A tyrosine at the very end of the target chain lies between the heavy chain (HC) and light chain (LC) of the starting antibody Fv. The target is a LysR family transcriptional regulator from Francisella, possibly a single domain of it.

Target sequence: MSQTFEKVVDKNVIEGTRYFISLVDLGSYTAVKNYYSVEISTVRNKLELLESYLGVKLTTPSRNKIDITDDGKKYYLSCNKARLYSQCLY

Starting design: VH: QVQLKESGPGLVAPSQSLSITCTVSGFSLSDRGVHWVRQPPGKGLEWLGIIFRLDRPAYDSALMSRLSISKDNSKSQVFLKMNSLQSTDTAMYYCASYNYATGRGISYWGQGTLVTVSA VL: DVLMTQTPLSLPVSLGDQASISCRSSQILENFDGNTNLEWYLQKPGQSPKLLIYKVSNRFSGVPDRFSGSGSGTDFTLKISGVEAEDLGVYYCFQDNQGPLTFGGGTQLEIK

The two are predicted to dock like this:
Amino acid sequence: MSQTFEKVVDKNVIEGTRYFISLVDLGSYTAVKNYYSVEISTVRNKLELLESYLGVKLTTPSRNKIDITDDGKKYYLSCNKARLYSQCLY
Amino acid sequence: QVQLKESGPGLVAPSQSLSITCTVSGFSLSDRGVHWVRQPPGKGLEWLGIIFRLDRPAYDSALMSRLSISKDNSKSQVFLKMNSLQSTDTAMYYCASYNYATGRGISYWGQGTLVTVSA
Amino acid sequence: DVLMTQTPLSLPVSLGDQASISCRSSQILENFDGNTNLEWYLQKPGQSPKLLIYKVSNRFSGVPDRFSGSGSGTDFTLKISGVEAEDLGVYYCFQDNQGPLTFGGGTQLEIK
Repeated sequence: MSQTFEKVVDKNVIEGTRYFISLVDLGSYTAVKNYYSVEISTVRNKLELLESYLGVKLTTPSRNKIDITDDGKKYYLSCNKARLYSQCLY
Repeated sequence: QVQLKESGPGLVAPSQSLSITCTVSGFSLSDRGVHWVRQPPGKGLEWLGIIFRLDRPAYDSALMSRLSISKDNSKSQVFLKMNSLQSTDTAMYYCASYNYATGRGISYWGQGTLVTVSA
Repeated sequence: DVLMTQTPLSLPVSLGDQASISCRSSQILENFDGNTNLEWYLQKPGQSPKLLIYKVSNRFSGVPDRFSGSGSGTDFTLKISGVEAEDLGVYYCFQDNQGPLTFGGGTQLEIK
């Protein structure tokens, strides 16, 4: 067996997860935009790619605040347990 | 106007537990996280951890086995607990928060509370 | 963990001089989006720290033009042109790119 099994998670999943966790932690798209110096559309697109990969919605549409789904809360809380916590801002 | 204020025990015996309360005003704990930072006398700043708006804490890796950060949003209070105190835990303890306009630049600091761990 | 090494530890200056403070990180400080959240703080005697610079080179509100930040990768610099008495204190660099978040060891700016 090769060590290619160490390659578990797609780059888009990693980036989307970082944006999602930041969105929950910071509470708005504007706060995430300012933290990363990216456009809000970039954040939305990466989140959509993550949701497509996971097969669930993590957020519901909102103008200025973020509403997370039950699946979103589960995913957010699992970050420390899935060995993704160092990639989830801390 | 954002304000943070720490309240701690002052003097604590070795091997006991430290509890510090940070009381915040001018923002809601459901909207922003709060950092804890300490500074031993005559030494540099040391990041201890943060608690985010949805109750997720993150800690310094060296201290995480002894450290607990929690909060009560309704009381606008953040709590720092540290077990198994040693003399090297003597420090000024700060709570602090950020303004999202600067990414997460820590622009709001409490005045600090001195905790002395002495036999 | 990302280690932040500041040099010098003590920087004696005459008023009006330029001061230059170095901060070196043990890893490249770049978010996956290409940005660097490196900050500089000043702590004056008896006071809490104050934010000076965020995202490497942006001055926080109210910070005079004589303060400038620069750098990329692992090497960052804070420069103070024309040091004034109110600039004396301890300067810290700080990274908010990956957990755990870390301060540099500090640089004390003092009068010769």

Numbering runs sequentially along each chain, not by an antibody scheme. All structures and effects on binding here are computed predictions, not measurements.

That tyrosine is target Y90. HC CDR-H2 covers target V24, D25 and Y76, CDR-H3 reaches L26, A31 and N34, and LC CDR-L1 lies over Y35 and Y36. Each mutant is built on the best design so far and compared with it.

I start with HC F52→L and LC D96→E. F52 rests on target D25 and Y90, and D96 makes a backbone hydrogen bond with target Y35. In the model, the pair renders the binder less sticky. No reliable pose emerges, so lost ring packing and the longer acid are both possible causes.

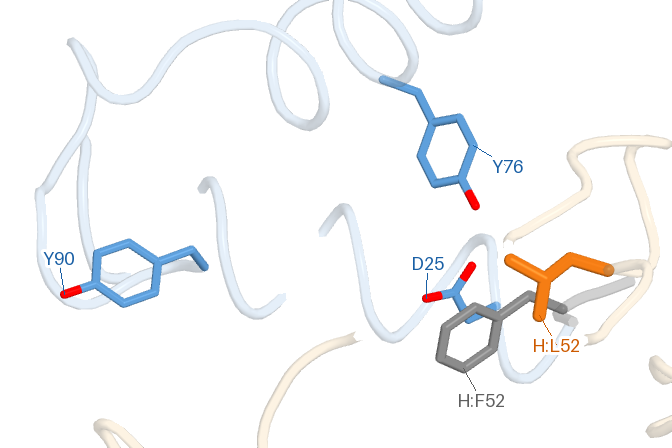
HC F52→L near target D25, Y76 and Y90, with the old side chain gray, the new one orange and target residues blue. Here and below, any dashes link polar atoms that lie close in one sampled model; the text counts only contacts that most of the models share.

HC F52→Y keeps a ring at the position facing target D25 and Y90, and again comes with LC D96→E. My guess from the prediction is that this weakens binding. The pose is again uncertain. Both mutants share D96→E, so neither shows that position 52 needs phenylalanine.

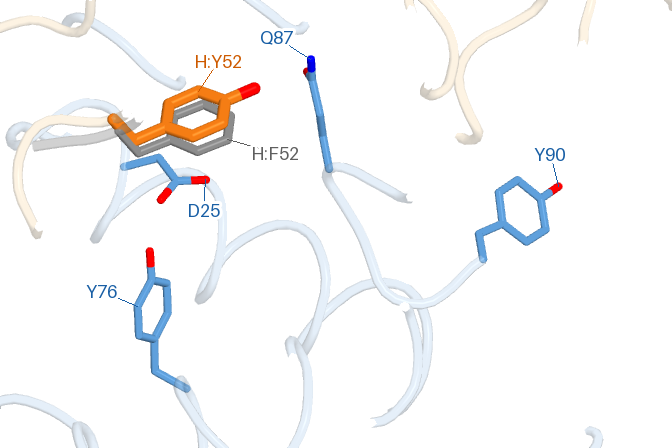
HC F52→Y near target D25, Y76, Q87 and Y90.

HC P57→T changes a CDR-H2 residue with no stable target contact. In this variant, predicted recognition is better, and T57 is carried forward. It only grazes target N80 and K81, while HC R56 picks up target I21 and gives up its hydrogen bond to Y76. Removing proline may let the loop settle differently.

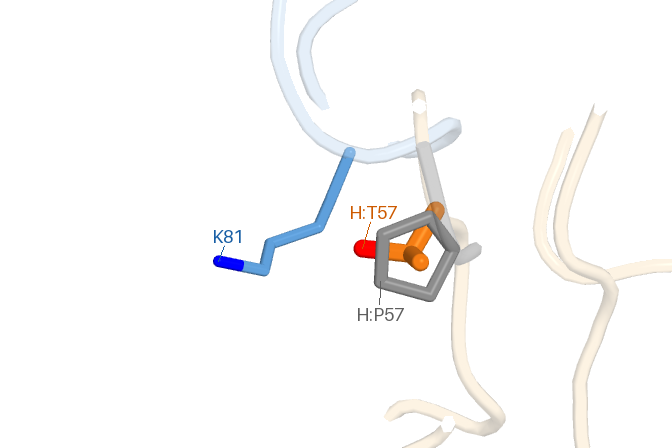
HC P57→T near target K81.

Next are HC A58→G, at a residue with no lasting contact, and LC N31→G, at one lying against target Y36. With both applied, modelled binding is reduced. Neither glycine holds on to the target. The lost Y36 contact or looser loops could be responsible.

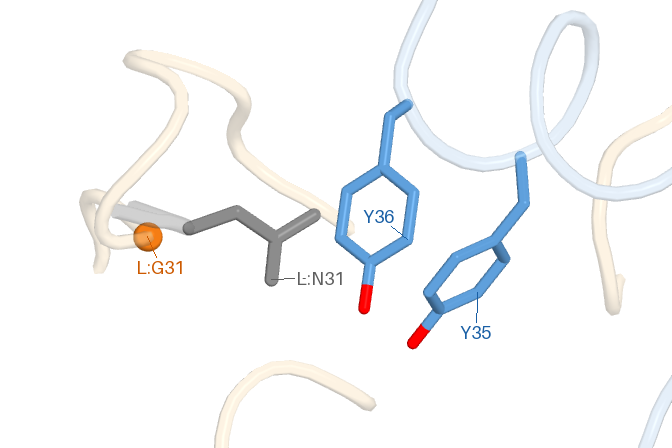
LC N31→G near target Y35 and Y36.

HC R53→H comes with LC N37→S. R53 hydrogen bonds to the target V24 backbone and lies along V24, D25 and G27, while N37 touches target Y35. Relative to the best design so far, predicted binding deteriorates sharply. The model finds no dependable pose. Both replacements are shorter and may fall short of the old partners.

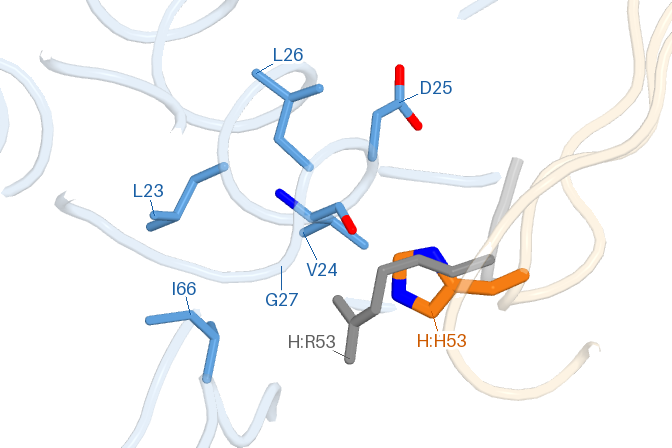
HC R53→H near target V24, D25, G27 and I66.

HC Y100→N replaces a ring resting on target A31, and LC G99→R alters a position with no steady contact. The pair leaves the modelled binder about as sticky as before, and is not kept. N100 still touches A31 and adds a hydrogen bond to the target L26 backbone, while R99 finds no partner. The ring seems dispensable at this stage.

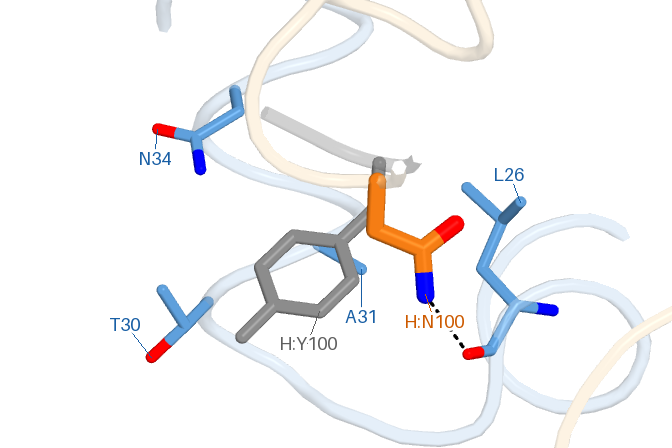
HC Y100→N near target L26, T30, A31 and N34.

HC R104→L is paired with LC N35→A. R104 lies against target L26 and Y35 and hydrogen bonds to Y35; N35 bonds to the target Y35 backbone and touches Y36. My reading is that predicted binding strengthens, and both mutations are carried forward. The hydrogen bonds go but the packing stays, and HC F52 gains target L89 while LC D96 packs against target Y90. Compact nonpolar groups may suit this leucine and tyrosine surface, though neither mutation can be credited alone.

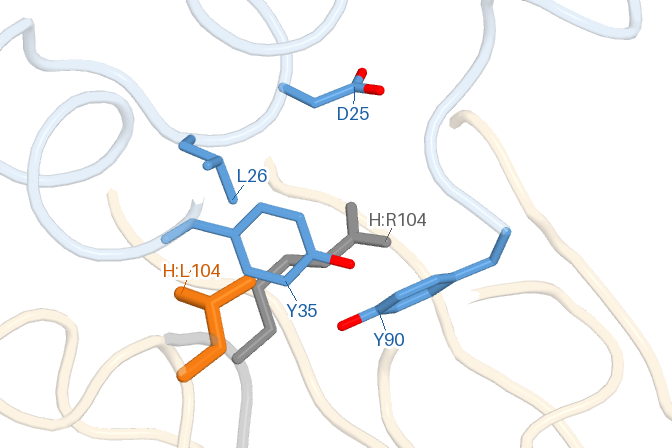
HC R104→L near target D25, L26, Y35 and Y90.

HC D31→Y and LC N97→T change residues that only brush target L26 and Y35, respectively. In this mutant, computed recognition is poorer. The new side chains are just as peripheral, but LC K55 stops packing on target Y35 and LC D96 loses a hydrogen bond to target Y90. The cost appears indirect.

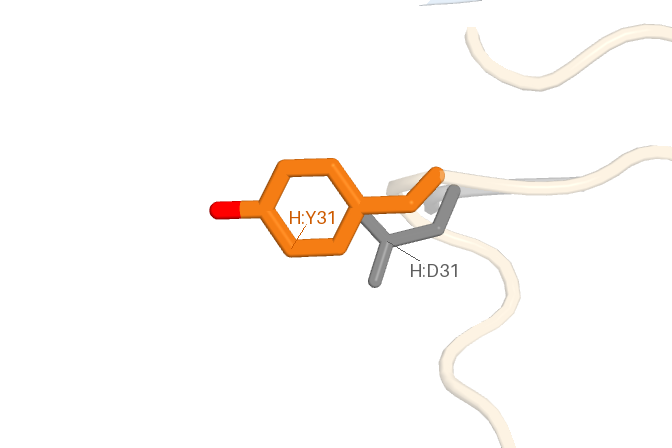
HC D31→Y, with no target residue close enough to be drawn.

HC L54→F comes with HC A101→P. L54 touches target V24, and A101 just reaches target N34. With these applied, binding is predicted to be enhanced, and both are carried forward. F54 spans target V24, I68 and Y76. CDR-H3 rearranges: the P101 backbone hydrogen bonds with target S28 and A31, and the T102 backbone with N34, while HC Y100 and L104 leave target A31 and L26. A better-filled hydrophobic patch and a stiffer loop could each contribute.

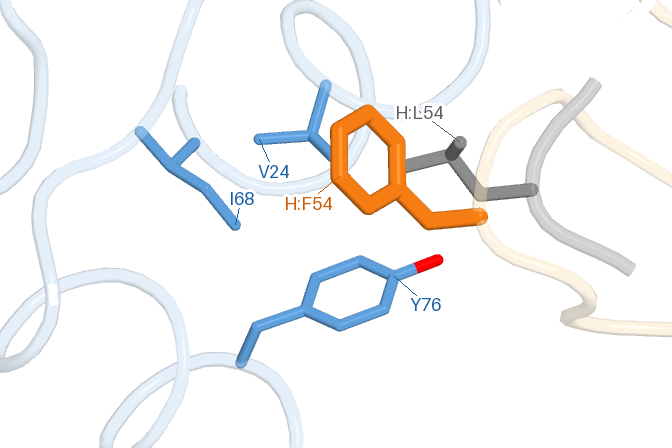
HC L54→F near target V24, I68 and Y76.

HC P101→R replaces that proline beside target S28 and A31, and LC G99→L enlarges a residue now skimming target Y90. Against the best design so far, predicted binding deteriorates greatly. The pose shifts, and R101 loses the backbone bonds and only grazes target N34. L99 reaches Y90, but HC I50 loses it. Proline may have been holding CDR-H3 in shape, or leucine may crowd the target's tail.

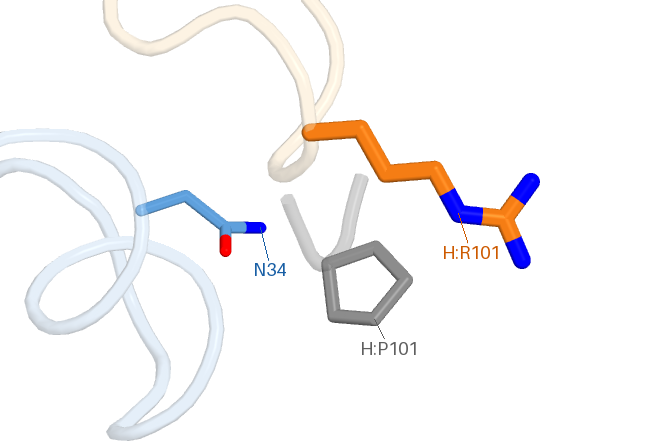
HC P101→R near target N34, with the old binder laid onto the new pose.

HC D31→L is combined with LC D96→S. D31 lightly touches target L26, G27 and K65. D96 has its backbone bond with target Y35 and both packs against and hydrogen bonds to Y90. In the model, the pair makes the binder less sticky. L31 has no stable contact, and S96 keeps only the Y35 bond. The pose moves, and HC I50 and F52 also lose target Y90, so a weaker hold on that tyrosine is a likely cause.

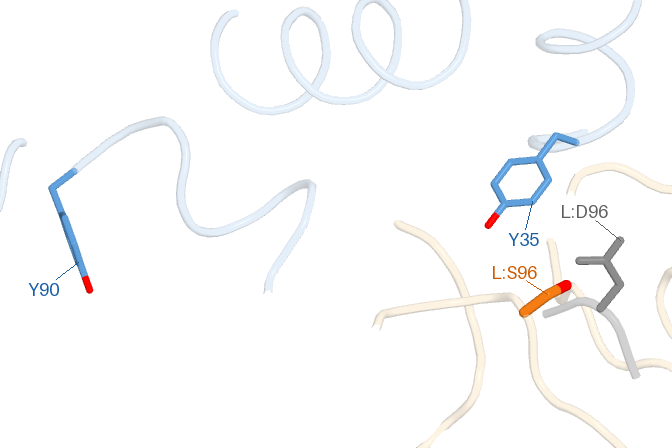
LC D96→S near target Y35 and Y90.

Now come HC R56→Y and HC A58→M. R56 forms a salt bridge with target D25, lies on Y76 and C88, and hydrogen bonds to the L89 backbone; A58 now touches target Y90. My guess, going by the model, is that binding weakens greatly. No trustworthy pose remains. Tyrosine cannot replace the charge pairing, and methionine may be too large beside Y90.

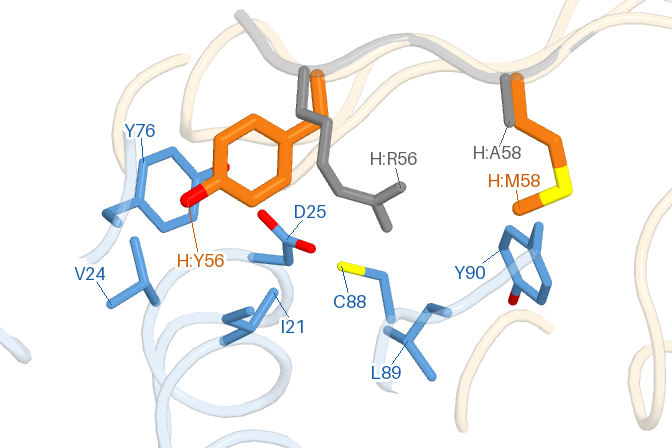
HC R56→Y and A58→M near target D25, Y76, C88, L89 and Y90, with the mutant laid onto the earlier design's pose.

LC D33→P removes a side chain that hydrogen bonds to target Y19 and touches Y36 and V38. In this variant, predicted recognition is essentially intact, and the mutation is not kept. P33 retains only Y36, while LC F32 gains target E15. The Y19 bond seems to add little, or the new contact offsets its loss.

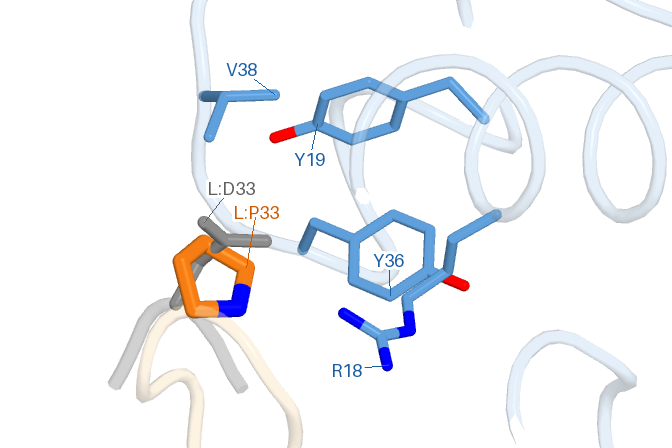
LC D33→P near target R18, Y19, Y36 and V38.

HC Y100→K is joined by HC L104→F. Y100 now hydrogen bonds to the target G27 backbone, and L104 rests on target N34. With both applied, expected binding is much reduced. K100 barely reaches target A31. F104 adds target Y35, but HC P101 loses its bond to target S28, and HC R56 its bond to L89. The rigid ring may displace the loop, or lysine may be unwelcome near target K65.

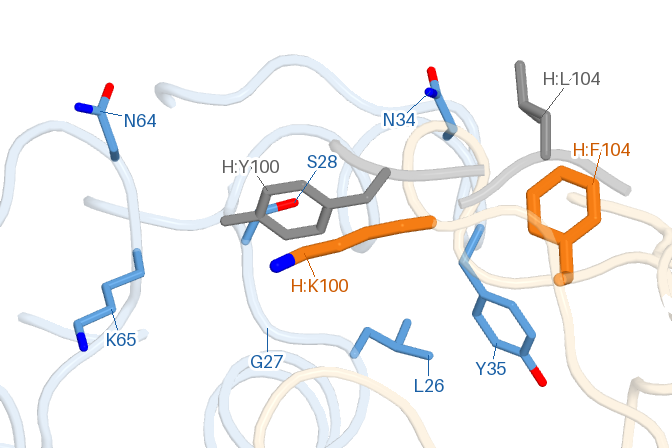
HC Y100→K and L104→F near target G27, S28, N34, Y35 and K65.

HC F54→N replaces the ring covering target V24, I68 and Y76, while LC N37→Q lengthens a residue that packs on target Y35 and bonds to its backbone. Relative to the best design so far, computed binding falls steeply. Q37 preserves its contacts, but N54 keeps only V24. That points to position 54, where a small polar group leaves a hydrophobic patch uncovered.

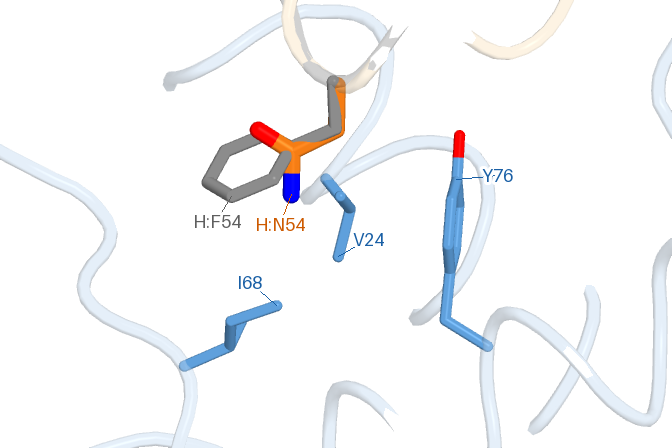
HC F54→N near target V24, I68 and Y76.

HC R53→E reverses the charge of a residue that now bonds to the target V24 and I66 backbones and lies along D25 and G27. This mutation renders the modelled binder far less sticky. There is no confident placement on the target. Glutamate cannot donate hydrogen bonds to backbone carbonyls, and target D25 probably repels it.

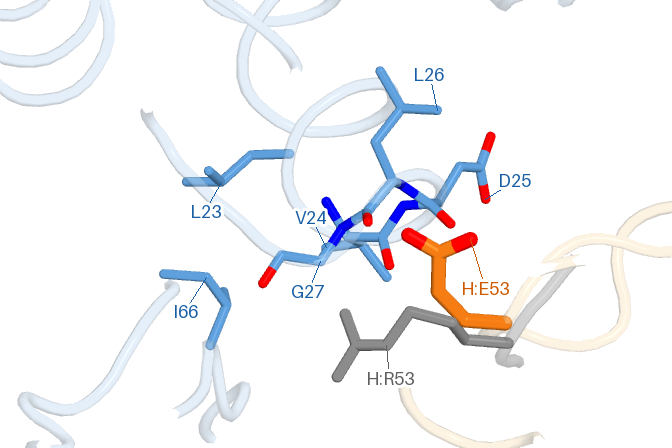
HC R53→E near target V24, D25, G27 and I66, with the mutant laid onto the earlier design's pose.

HC R53→L puts a nonpolar group at the same position, alongside LC L101→V, which shortens a residue touching target Y90. I read the prediction as a large weakening of binding. The pose shifts, L53 touches only target L26, and V101 loses Y90. Both may matter, but histidine, glutamate and leucine at 53 all lack arginine's combination of reach, charge and hydrogen bond donors.

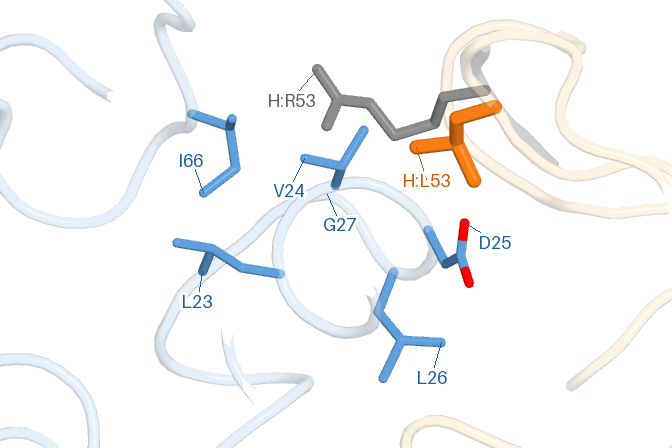
HC R53→L near target V24, D25, L26, G27 and I66.

HC G103→E comes with LC A35→S. G103 skims target A31, and A35 sits against target Y36. In this mutant, predicted recognition is poorer. S35 keeps Y36 and adds target S37, while E103 has no steady partner. HC P101 and T102 lose their backbone bonds to target S28, A31 and N34, suggesting that this loop shape depends on glycine.

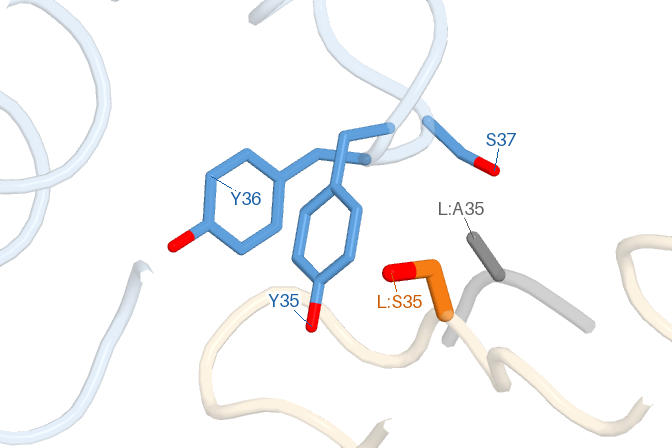
LC A35→S near target Y35, Y36 and S37.

The best design overall carries HC L54→F, P57→T, A101→P and R104→L, with LC N35→A. It is predicted to bind far better than the start, and its modelled interface is moderately confident.

Final design: VH: QVQLKESGPGLVAPSQSLSITCTVSGFSLSDRGVHWVRQPPGKGLEWLGIIFRFDRTAYDSALMSRLSISKDNSKSQVFLKMNSLQSTDTAMYYCASYNYPTGLGISYWGQGTLVTVSA VL: DVLMTQTPLSLPVSLGDQASISCRSSQILENFDGATNLEWYLQKPGQSPKLLIYKVSNRFSGVPDRFSGSGSGTDFTLKISGVEAEDLGVYYCFQDNQGPLTFGGGTQLEIK

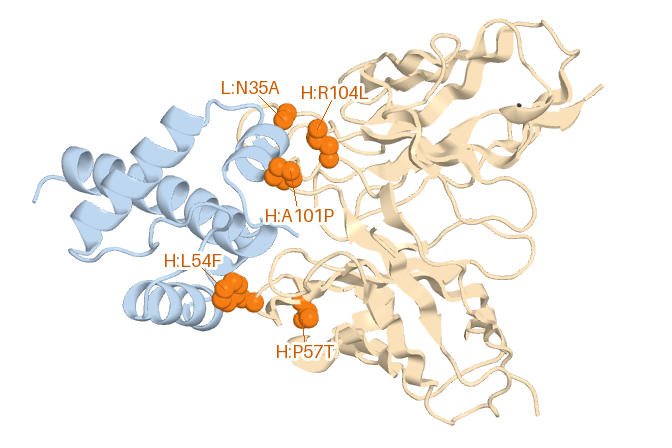
The whole final complex, with the target pale blue, the binder pale orange and side chains that differ from the start shown as orange spheres.

For this target, the predictions favor arginines at HC 53 and 56, the first reaching the target V24 and I66 backbones and the second pairing with D25. Between them, they favor a large hydrophobic ring at HC 54 over target V24, I68 and Y76. Target Y90 is best left enclosed by HC I50, F52 and A58 and LC D96 and L101.

Along target S28 to N34, the preferred CDR-H3 binds largely through its backbone, with proline at HC 101, glycine at 103 and leucine at 104. Around target Y35 and Y36, the models favor keeping LC N31 and N37, with alanine at LC 35. LC 33 tolerates proline, and threonine beats proline at HC 57.

The predictions argue against an acid at HC 53 or other replacements of either arginine, a small polar residue at HC 54, added bulk at HC 101, 103 or 104, and changes that loosen the hold on target Y90. Most of these preferences come from paired mutations, so they are less certain for any one position than those for HC R53 and T57, which have single mutants behind them.